The starting design is an 89-residue minibinder that lays two helices against a DUF3253 domain-containing protein from Alphaproteobacteria. Structures and effects alike come from computational modelling of the interface, and none has been measured.

Target sequence: MGLSDIARRLFLGSLQPSTETFQRQILNYLHGNGETDAAMLYARIGIDPDEKGQRYAIDQAAQILVNRGEITARRDGRRVDPINAEGRYRLKLRTE

Starting design: SVDELERVLREGARNLAREGRDLAGLVDAPRRRRNEPGLSAEDREEVEPQLAVLRGQIREHLMRMRLHRIFVRIAREMRRREERRRRRR

Predicted starting complex, target first:
């Protein structure tokens, strides 16, 4: 194994590969289905919201997308942060 | 080859910078909630595991940043040696 291969593993991989996967799944789902509840998204992706590791990972993925301006998250019409919303939020693609 | 290593390290630098920005943005909301006056024990029980996960992610990210700097130094030395050999030929 050469230094380039080691560097590739160290620096091109994700800290949380599931978080990147969830980002793609969230965007794909919203493109196909429009605005949706987080609970419906969790069910479609196969997330058990009671399993803390999975819920934290998908809420982090949603939060990253919100921070980048790719989606909005709302609860009762107000902007919320997915990472603090306890699964109680709706997601929508940010329209241009 | 040195060329390939240099390409990987440049791409790696961009990847690490993006991850750093993502992590910094993830930390803001739970820190704000933790610092709210009158945080209940129930809210603390919810916020602290999130922060613990994030702290571990940040720690690992910082270690990868340190390793990247080491690899950059190695690549620079390999480039210097390759250039000396090429000039002798």
């Amino acid at each position: 194994m050469g230094l380039s291969d080691i560097a590739r593993r160290l620096f091109l991989g994700s800290l949380q590969p599931s978080t990147e996967t969830f980002q793609r799944q969230i965007l794909n789902y919203l493109h196909g289905n429009g605005e949706t509840d987080a609970a419906m998204l969790y069910a479609r992706i196969g997330i058990d919201p009671d399993e803390k590791g999975q819920r934290y990972a998908i809420d982090q993925a949603a939060q990253i997308l919100v921070n980048r301006g790719e989606i909005t998250a709302r609860r009762d019409g107000r902007r919320v942060d997915p990472i603090n919303a306890e699964g109680r939020y709706r997601l929508k693609l940010r329209t241009e | 080859s040195v060329d390939e290593l240099e390409r990987v390290l440049r791409e790696g630098a961009r990847n690490l910078a993006r991850e750093g920005r993502d992590l910094a943005g993830l930390v803001d909301a739970p820190r704000r909630r933790r610092n709210e006056p009158g945080l209940s024990a129930e809210d603390r029980e919810e916020v602290e595991p999130q922060l613990a996960v994030l702290r571990g992610q940040i720690r690992e990210h910082l270690m990868r940043m340190r390793l990247h700097r080491i690899f950059v130094r190695i690549a620079r030395e390999m480039r210097r040696r390759e250039e000396r050999r090429r000039r002798r030929r």

Residues belong to the binder unless marked as the target's. Val8 and Leu9 of the first helix, with Leu67, His68 and Phe71 of the second, meet a hydrophobic patch around target Phe11. Further along, Asp22 pairs with target Arg68, and Leu26 rests against target Gln60, Gln63 and Ile64. Ala29, Pro30, Arg33 and Gln50 gather around target Ile83 and Asn84, between acidic target residues Asp81 and Glu86.

The first mutant is Asn15Arg + Ala29Lys. Asn15 hydrogen-bonds to the backbone of target Phe11, while Ala29 touches target Asp81 and bonds through its backbone to target Asn84. The mutant ranks higher and becomes the running best. Arg15 lies against target Leu12 and bonds to its backbone. Lys29 reaches target Ile83 and forms a salt bridge with target Asp81, as Arg32 loses its own. Either longer side chain could help by covering more surface.

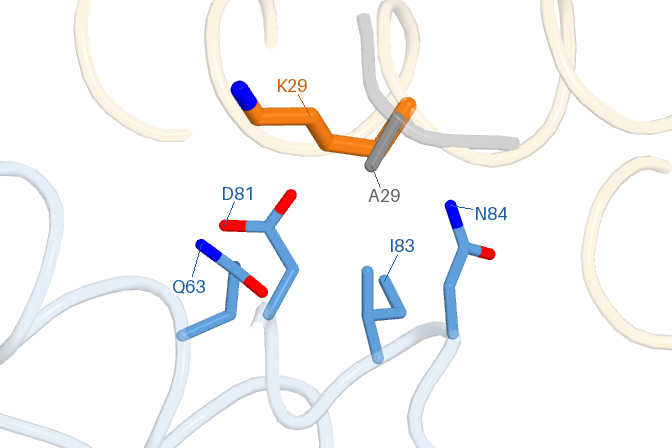
Ala29Lys near target Gln63, Asp81, Ile83 and Asn84, with the old side chain gray, the new one orange and target residues blue. Each close-up shows one of several predicted models, with close polar atoms joined by dashes; a bond that most other predictions lack is treated as absent in the text.

Val8Tyr + Gln57Arg + Arg64Asn alters the residues that touch, respectively, target Ala7, Arg8 and Leu12, target Gln16 and Gln60, and target Leu15. Computed binding goes down. Tyr8 trades target Ala7 for target Ser4, and Glu4 loses its salt bridge to target Arg8, suggesting that the ring is too bulky here. The other replacements give up target Gln16 and Leu15, which may also matter.

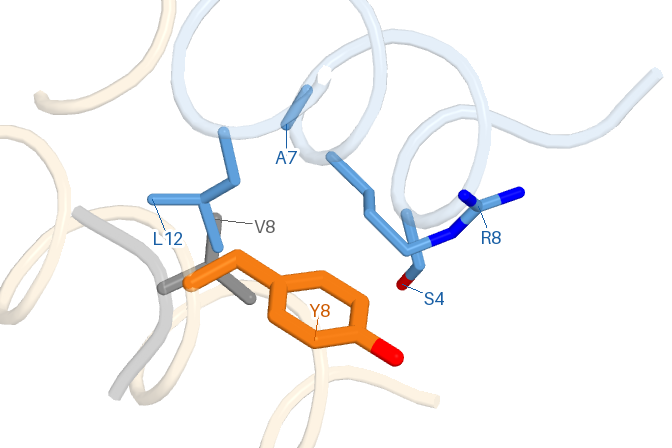
Val8Tyr beside target Ser4, Ala7, Arg8 and Leu12.

Lys29Asn + His68Trp removes the bridge to target Asp81 and enlarges a ring that meets target Phe11. Predicted affinity falls sharply. The binder cannot be placed reliably, so crowding by tryptophan is only a conjecture.

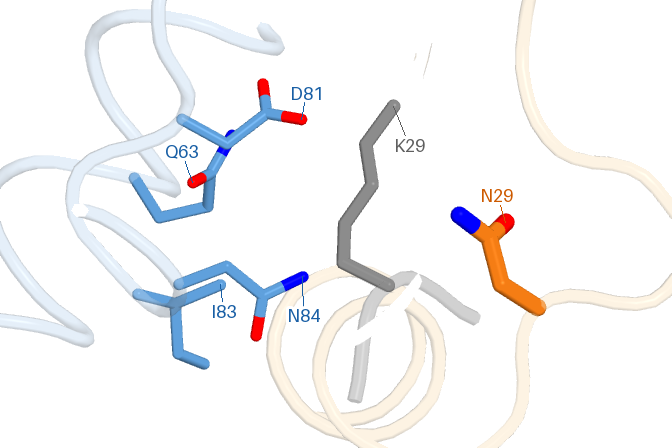
Lys29Asn, laid onto the earlier design's pose, near target Gln63, Asp81, Ile83 and Asn84.

In Arg15Lys + Leu26Phe + Asp43Leu, the old arginine bonds to target Leu12, the leucine nestles among target Gln60, Gln63, Ile64 and Ile83, and the aspartate sits near the like charge of target Glu86. The mutant ranks far lower. Lys15 loses the hydrogen bond, and Leu43 stays clear of the target. Phe26 keeps leucine's partners, but Pro30, Arg33 and Pro49 lose contacts, as though the larger ring props this end away.

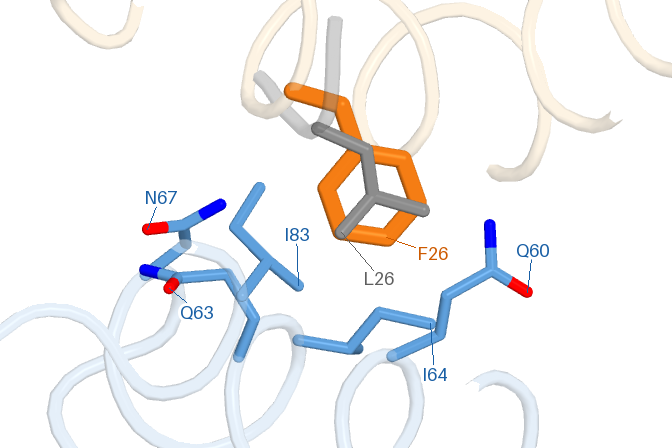
Leu26Phe among target Gln60, Gln63, Ile64, Asn67 and Ile83.

Glu4Gln + Leu26Val neutralizes the partner of target Arg8 and shortens the same leucine. It is predicted to bind more weakly. Gln4 forms no salt bridge, and Val26 no longer reaches target Ile64 or Ile83. Together with the phenylalanine result, this suggests that leucine is about the size the site accepts, though neither replacement is tested alone.

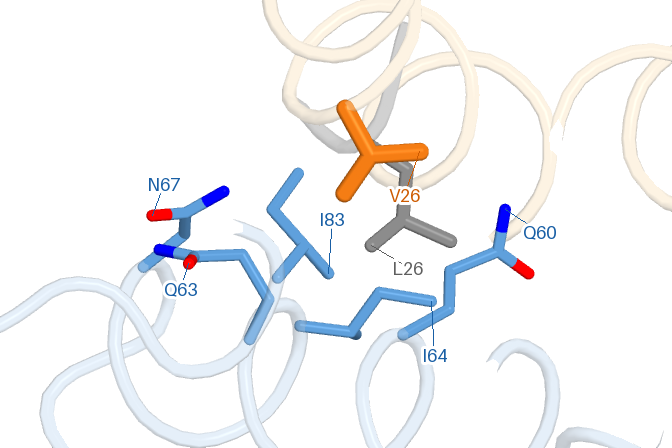
Leu26Val among target Gln60, Gln63, Ile64, Asn67 and Ile83.

Leu9Ile + Glu46Gln changes a leucine touching target Phe11 and a glutamate now paired with target Arg55. Predicted affinity falls. Neither new residue keeps a lasting contact, probably because isoleucine branches too near the backbone to reach the ring and glutamine lacks the charge.

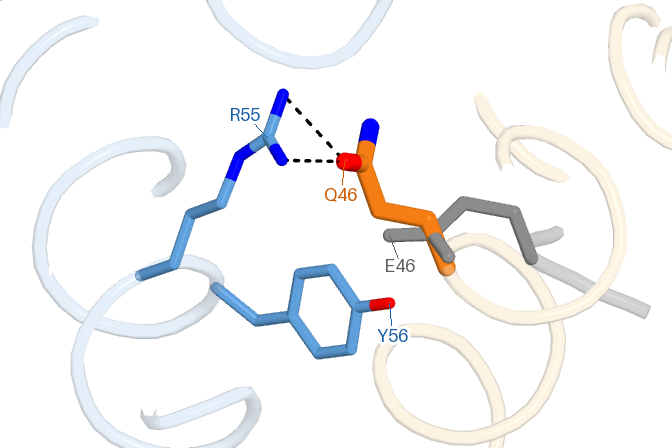
Glu46Gln near target Arg55 and Tyr56.

Arg18Pro + Gln57Lys replaces an arginine near the positive target Arg68 and a glutamine bonded to target Gln16 and Gln60. Computed binding goes down steeply, and no dependable arrangement emerges. Proline cannot donate a helical backbone hydrogen bond, so it plausibly disrupts the first helix.

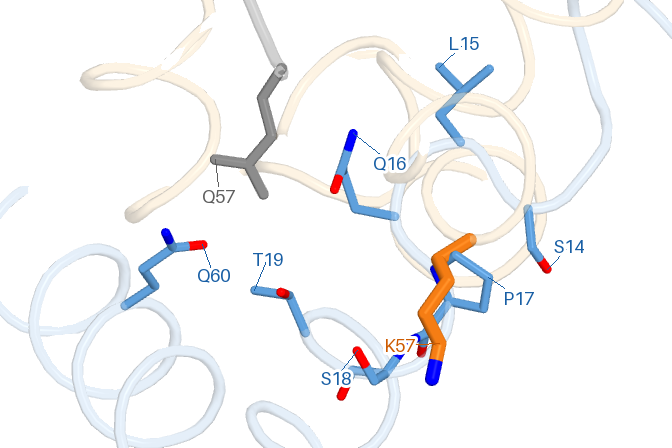
Gln57Lys, laid onto the earlier design's pose, near target residues Ser14 to Thr19 and Gln60.

Val8Tyr + Asp22Glu revisits the valine on target Ala7, Arg8 and Leu12, and lengthens the aspartate that meets target Ile64 and Arg68. This mutant ranks lower. Glu22 preserves both contacts, whereas Tyr8 again leaves target Ala7 and Glu4 again loses its bridge. The repetition makes tyrosine the likelier cause.

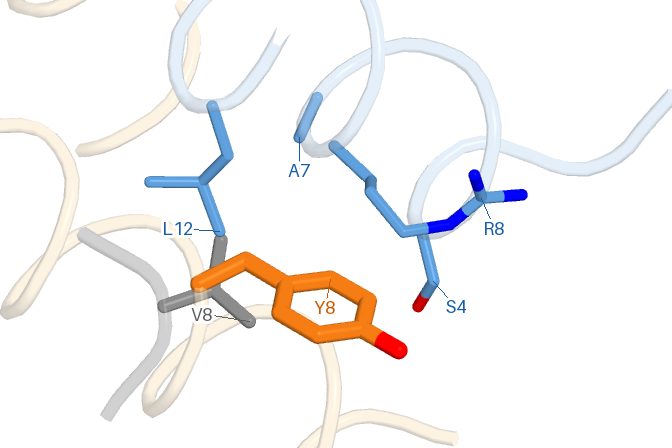
Val8Tyr beside target Ser4, Ala7, Arg8 and Leu12.

Leu16Ile + Lys29Val exchanges a leucine that grazes target Phe11 and Leu15, along with the lysine paired with target Asp81. Predicted affinity is essentially unchanged, and the running best stays. Ile16 remains peripheral, while Val29 sits against target Gln63, Asp81 and Ile83. Close packing may compensate for the missing salt bridge.

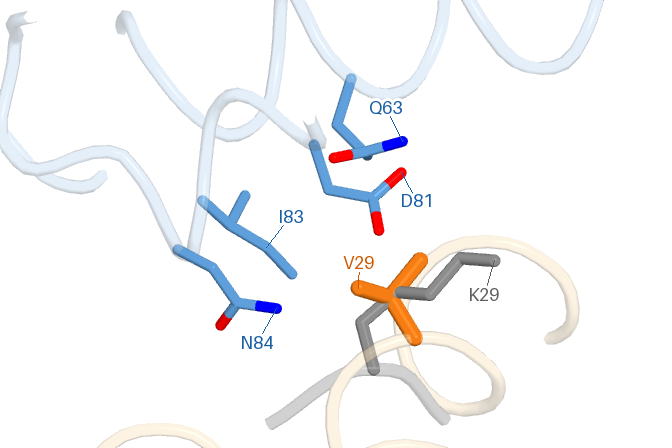
Lys29Val near target Gln63, Asp81, Ile83 and Asn84.

Leu16Phe + Arg33Gln + His68Pro changes that peripheral leucine, an arginine engaging target Asn84 and Glu86, and the histidine on target Phe11. The mutant is predicted to bind much more weakly. Its position on the target is uncertain, but a proline in the second helix could well distort the face that covers target Phe11.

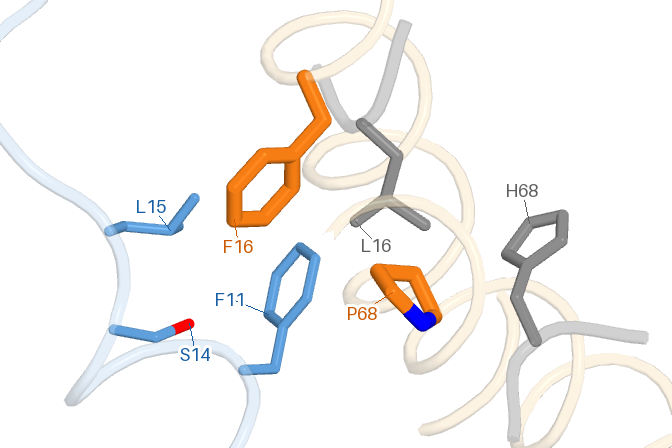
Leu16Phe and His68Pro near target Phe11, Ser14 and Leu15.

Arg18His + Arg64Lys replaces one arginine near target Arg68 and another resting on target Leu15. Computed binding goes down. Although His18 gains a hydrogen bond to target Arg68, Lys64 only brushes its neighbours, and Glu46 loses its bridge to target Arg55. Since asparagine also loosens position 64, arginine's long reach and flat tip may suit it.

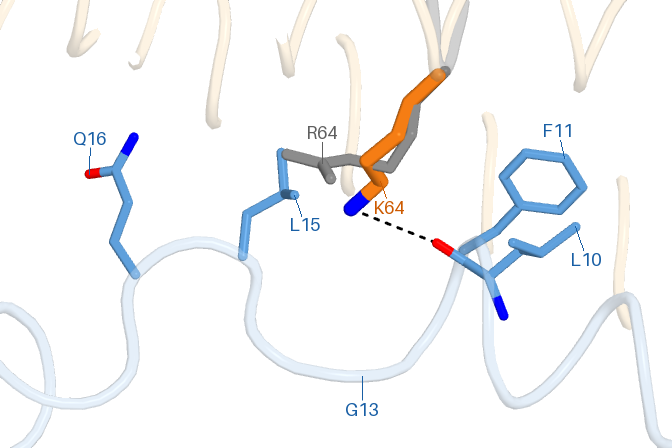
Arg64Lys near target Leu10, Phe11, Gly13, Leu15 and Gln16.

In Pro30Val + Arg31Glu + Arg33Lys, the proline touches target Ile83, Arg31 has no regular partner, and Arg33 engages target Asn84 and Glu86. The ranking holds level, so nothing is carried forward. Val30 keeps the proline's contact and Glu31 remains free. Lys33 still touches target Asn84 but loses the hydrogen bond and salt bridge, which therefore seem dispensable.

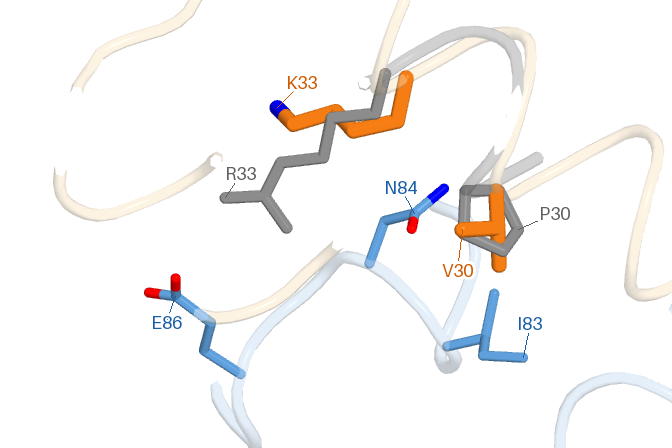
Arg33Lys and Pro30Val near target Ile83, Asn84 and Glu86.

Leu5Met + Val8Gln alters a leucine whose backbone bonds to target Ser4 and the valine on target Ala7, Arg8 and Leu12. Predicted affinity falls a long way. Met5 makes only glancing contact, Gln8 retains just target Arg8, and Glu4 and Glu11 lose their hold. A polar amide appears, like bulky tyrosine, to fit this patch less well than compact, nonpolar valine.

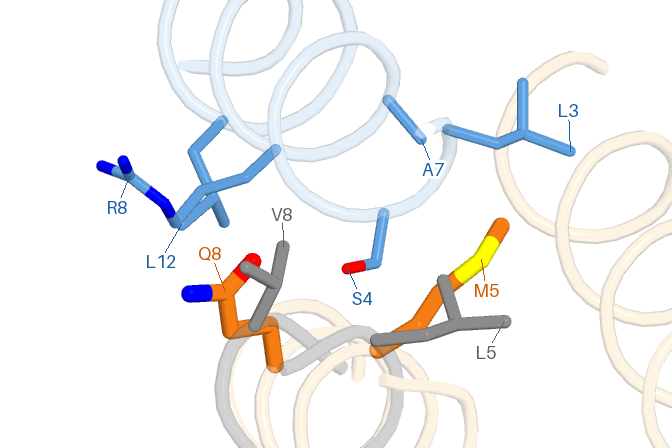
Val8Gln and Leu5Met near target Leu3, Ser4, Ala7, Arg8 and Leu12.

Lys29Val + Pro30Thr replaces the partner of target Asp81 and the adjacent proline, both touching target Ile83. Computed binding goes up, making this the running best. Val29 again meets target Gln63, Asp81 and Ile83, while Thr30 only skims the isoleucine. The contacts do not explain the gain. Valine made no net difference alongside Leu16Ile, so removing a helical proline may contribute.

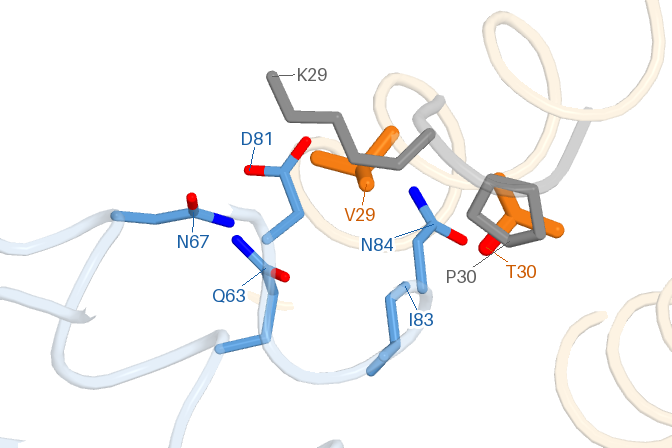
Lys29Val and Pro30Thr near target Gln63, Asn67, Asp81, Ile83 and Asn84.

Arg18Asn + Leu23His removes the positive charge near target Arg68 and a leucine now touching target Leu15. The mutant ranks about the same and is not kept. Neither new residue engages the target, so relief of repulsion may offset lost packing, or both may matter little.

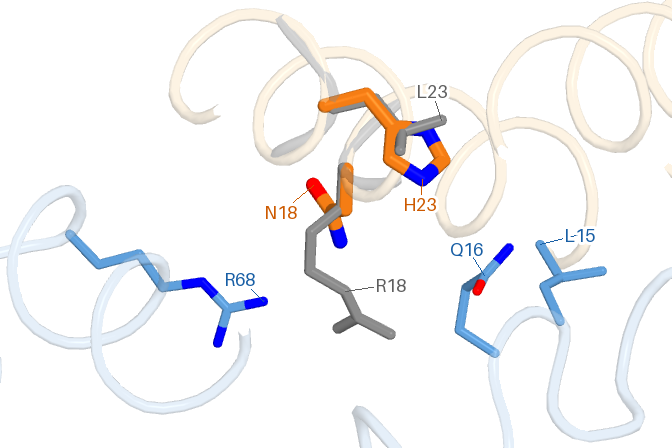
Arg18Asn and Leu23His near target Leu15, Gln16 and Arg68.

Glu11Ala + Gln50Lys + Ile58Thr changes residues lying against target Leu12 and Tyr56, respectively, and an isoleucine outside the interface. Predicted affinity rises, and all three replacements enter the running best. Ala11 keeps its contact and Thr58 makes none. Lys50 stays on target Tyr56 while adding a hydrogen bond to the backbone of target Ile83 and a salt bridge to target Glu86. A positive charge beside this acid is the most evident explanation, though it is not isolated.

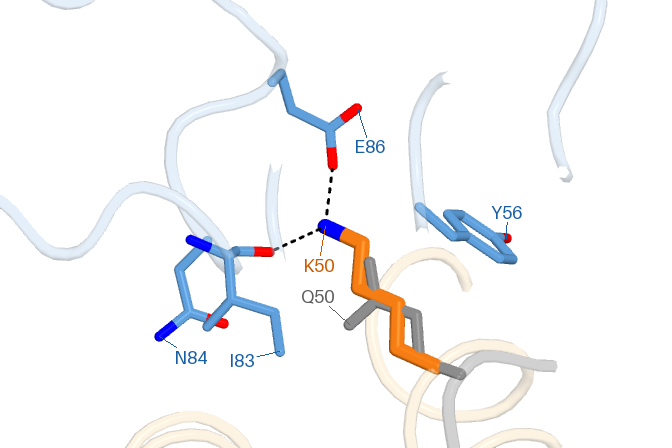
Gln50Lys near target Tyr56, Ile83, Asn84 and Glu86.

Arg44Glu + Pro49Ala + Lys50Gln replaces an unengaged arginine, a proline grazing target Tyr56, and the lysine bridging to target Glu86. It is predicted to bind more weakly. Glu44 and Ala49 stay off the target. Gln50 keeps contact with target Tyr56 and Ile83 but forms no salt bridge, which points to the value of the charge.

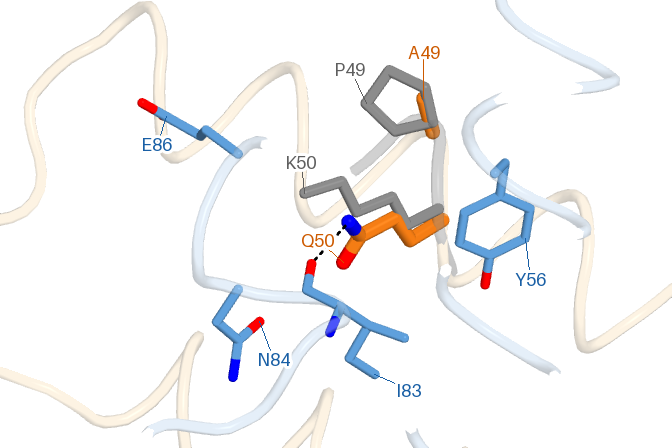
Lys50Gln and Pro49Ala near target Tyr56, Ile83, Asn84 and Glu86.

Arg7Glu + Lys50Glu reverses two charges, one without a target partner and one paired with target Glu86. The mutant ranks lower. Glu7 remains unengaged, and Glu50 retains only target Tyr56, losing both the bridge and the backbone hydrogen bond. This again suggests that the site prefers a positive hydrogen-bond donor.

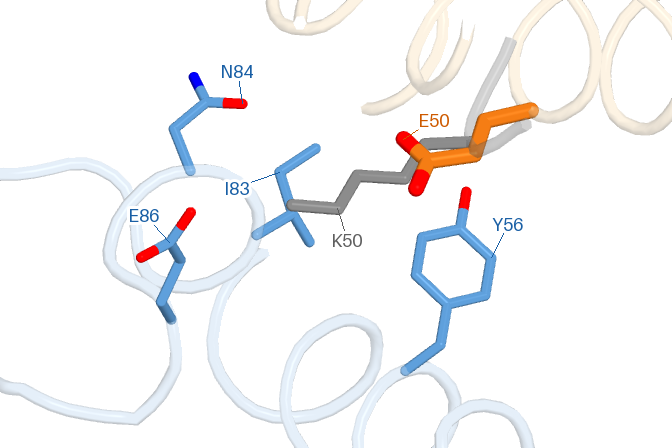
Lys50Glu near target Tyr56, Ile83, Asn84 and Glu86.

The best design overall carries Glu11Ala + Asn15Arg + Ala29Val + Pro30Thr + Gln50Lys + Ile58Thr. It ranks far higher than the start, and its interface is predicted with confidence.

Final design: SVDELERVLRAGARRLAREGRDLAGLVDVTRRRRNEPGLSAEDREEVEPKLAVLRGQTREHLMRMRLHRIFVRIAREMRRREERRRRRR

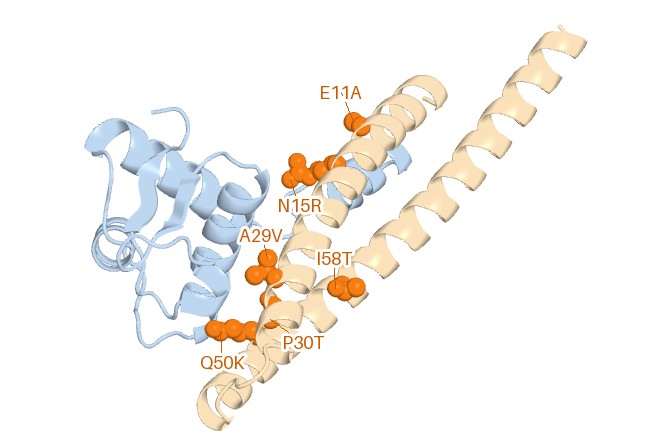
The whole final complex, with the target pale blue, the binder pale orange and side chains that differ from the start as orange spheres.

The predictions favor close nonpolar coverage of the patch around target Phe11 and Leu12, with compact Val8 supported by Leu9, Leu67, His68 and Phe71. They favor a medium-sized leucine at 26 against target Ile64, and accept valine at 29 beside target Ile83. Complementary charges flank these contacts: Glu4 for target Arg8, an acid at 22 for target Arg68, Lys50 for target Glu86, and Arg15, which covers target Leu12 and pairs with target Glu20 in the final model. Arg64 supplies the reach to target Leu15. Although every replacement is tested in combination, the predictions argue against bulky or polar residues at 8, resizing Leu26, shortening Arg64, losing the positive charge at 50, replacing His68 with tryptophan, and introducing proline within either helix.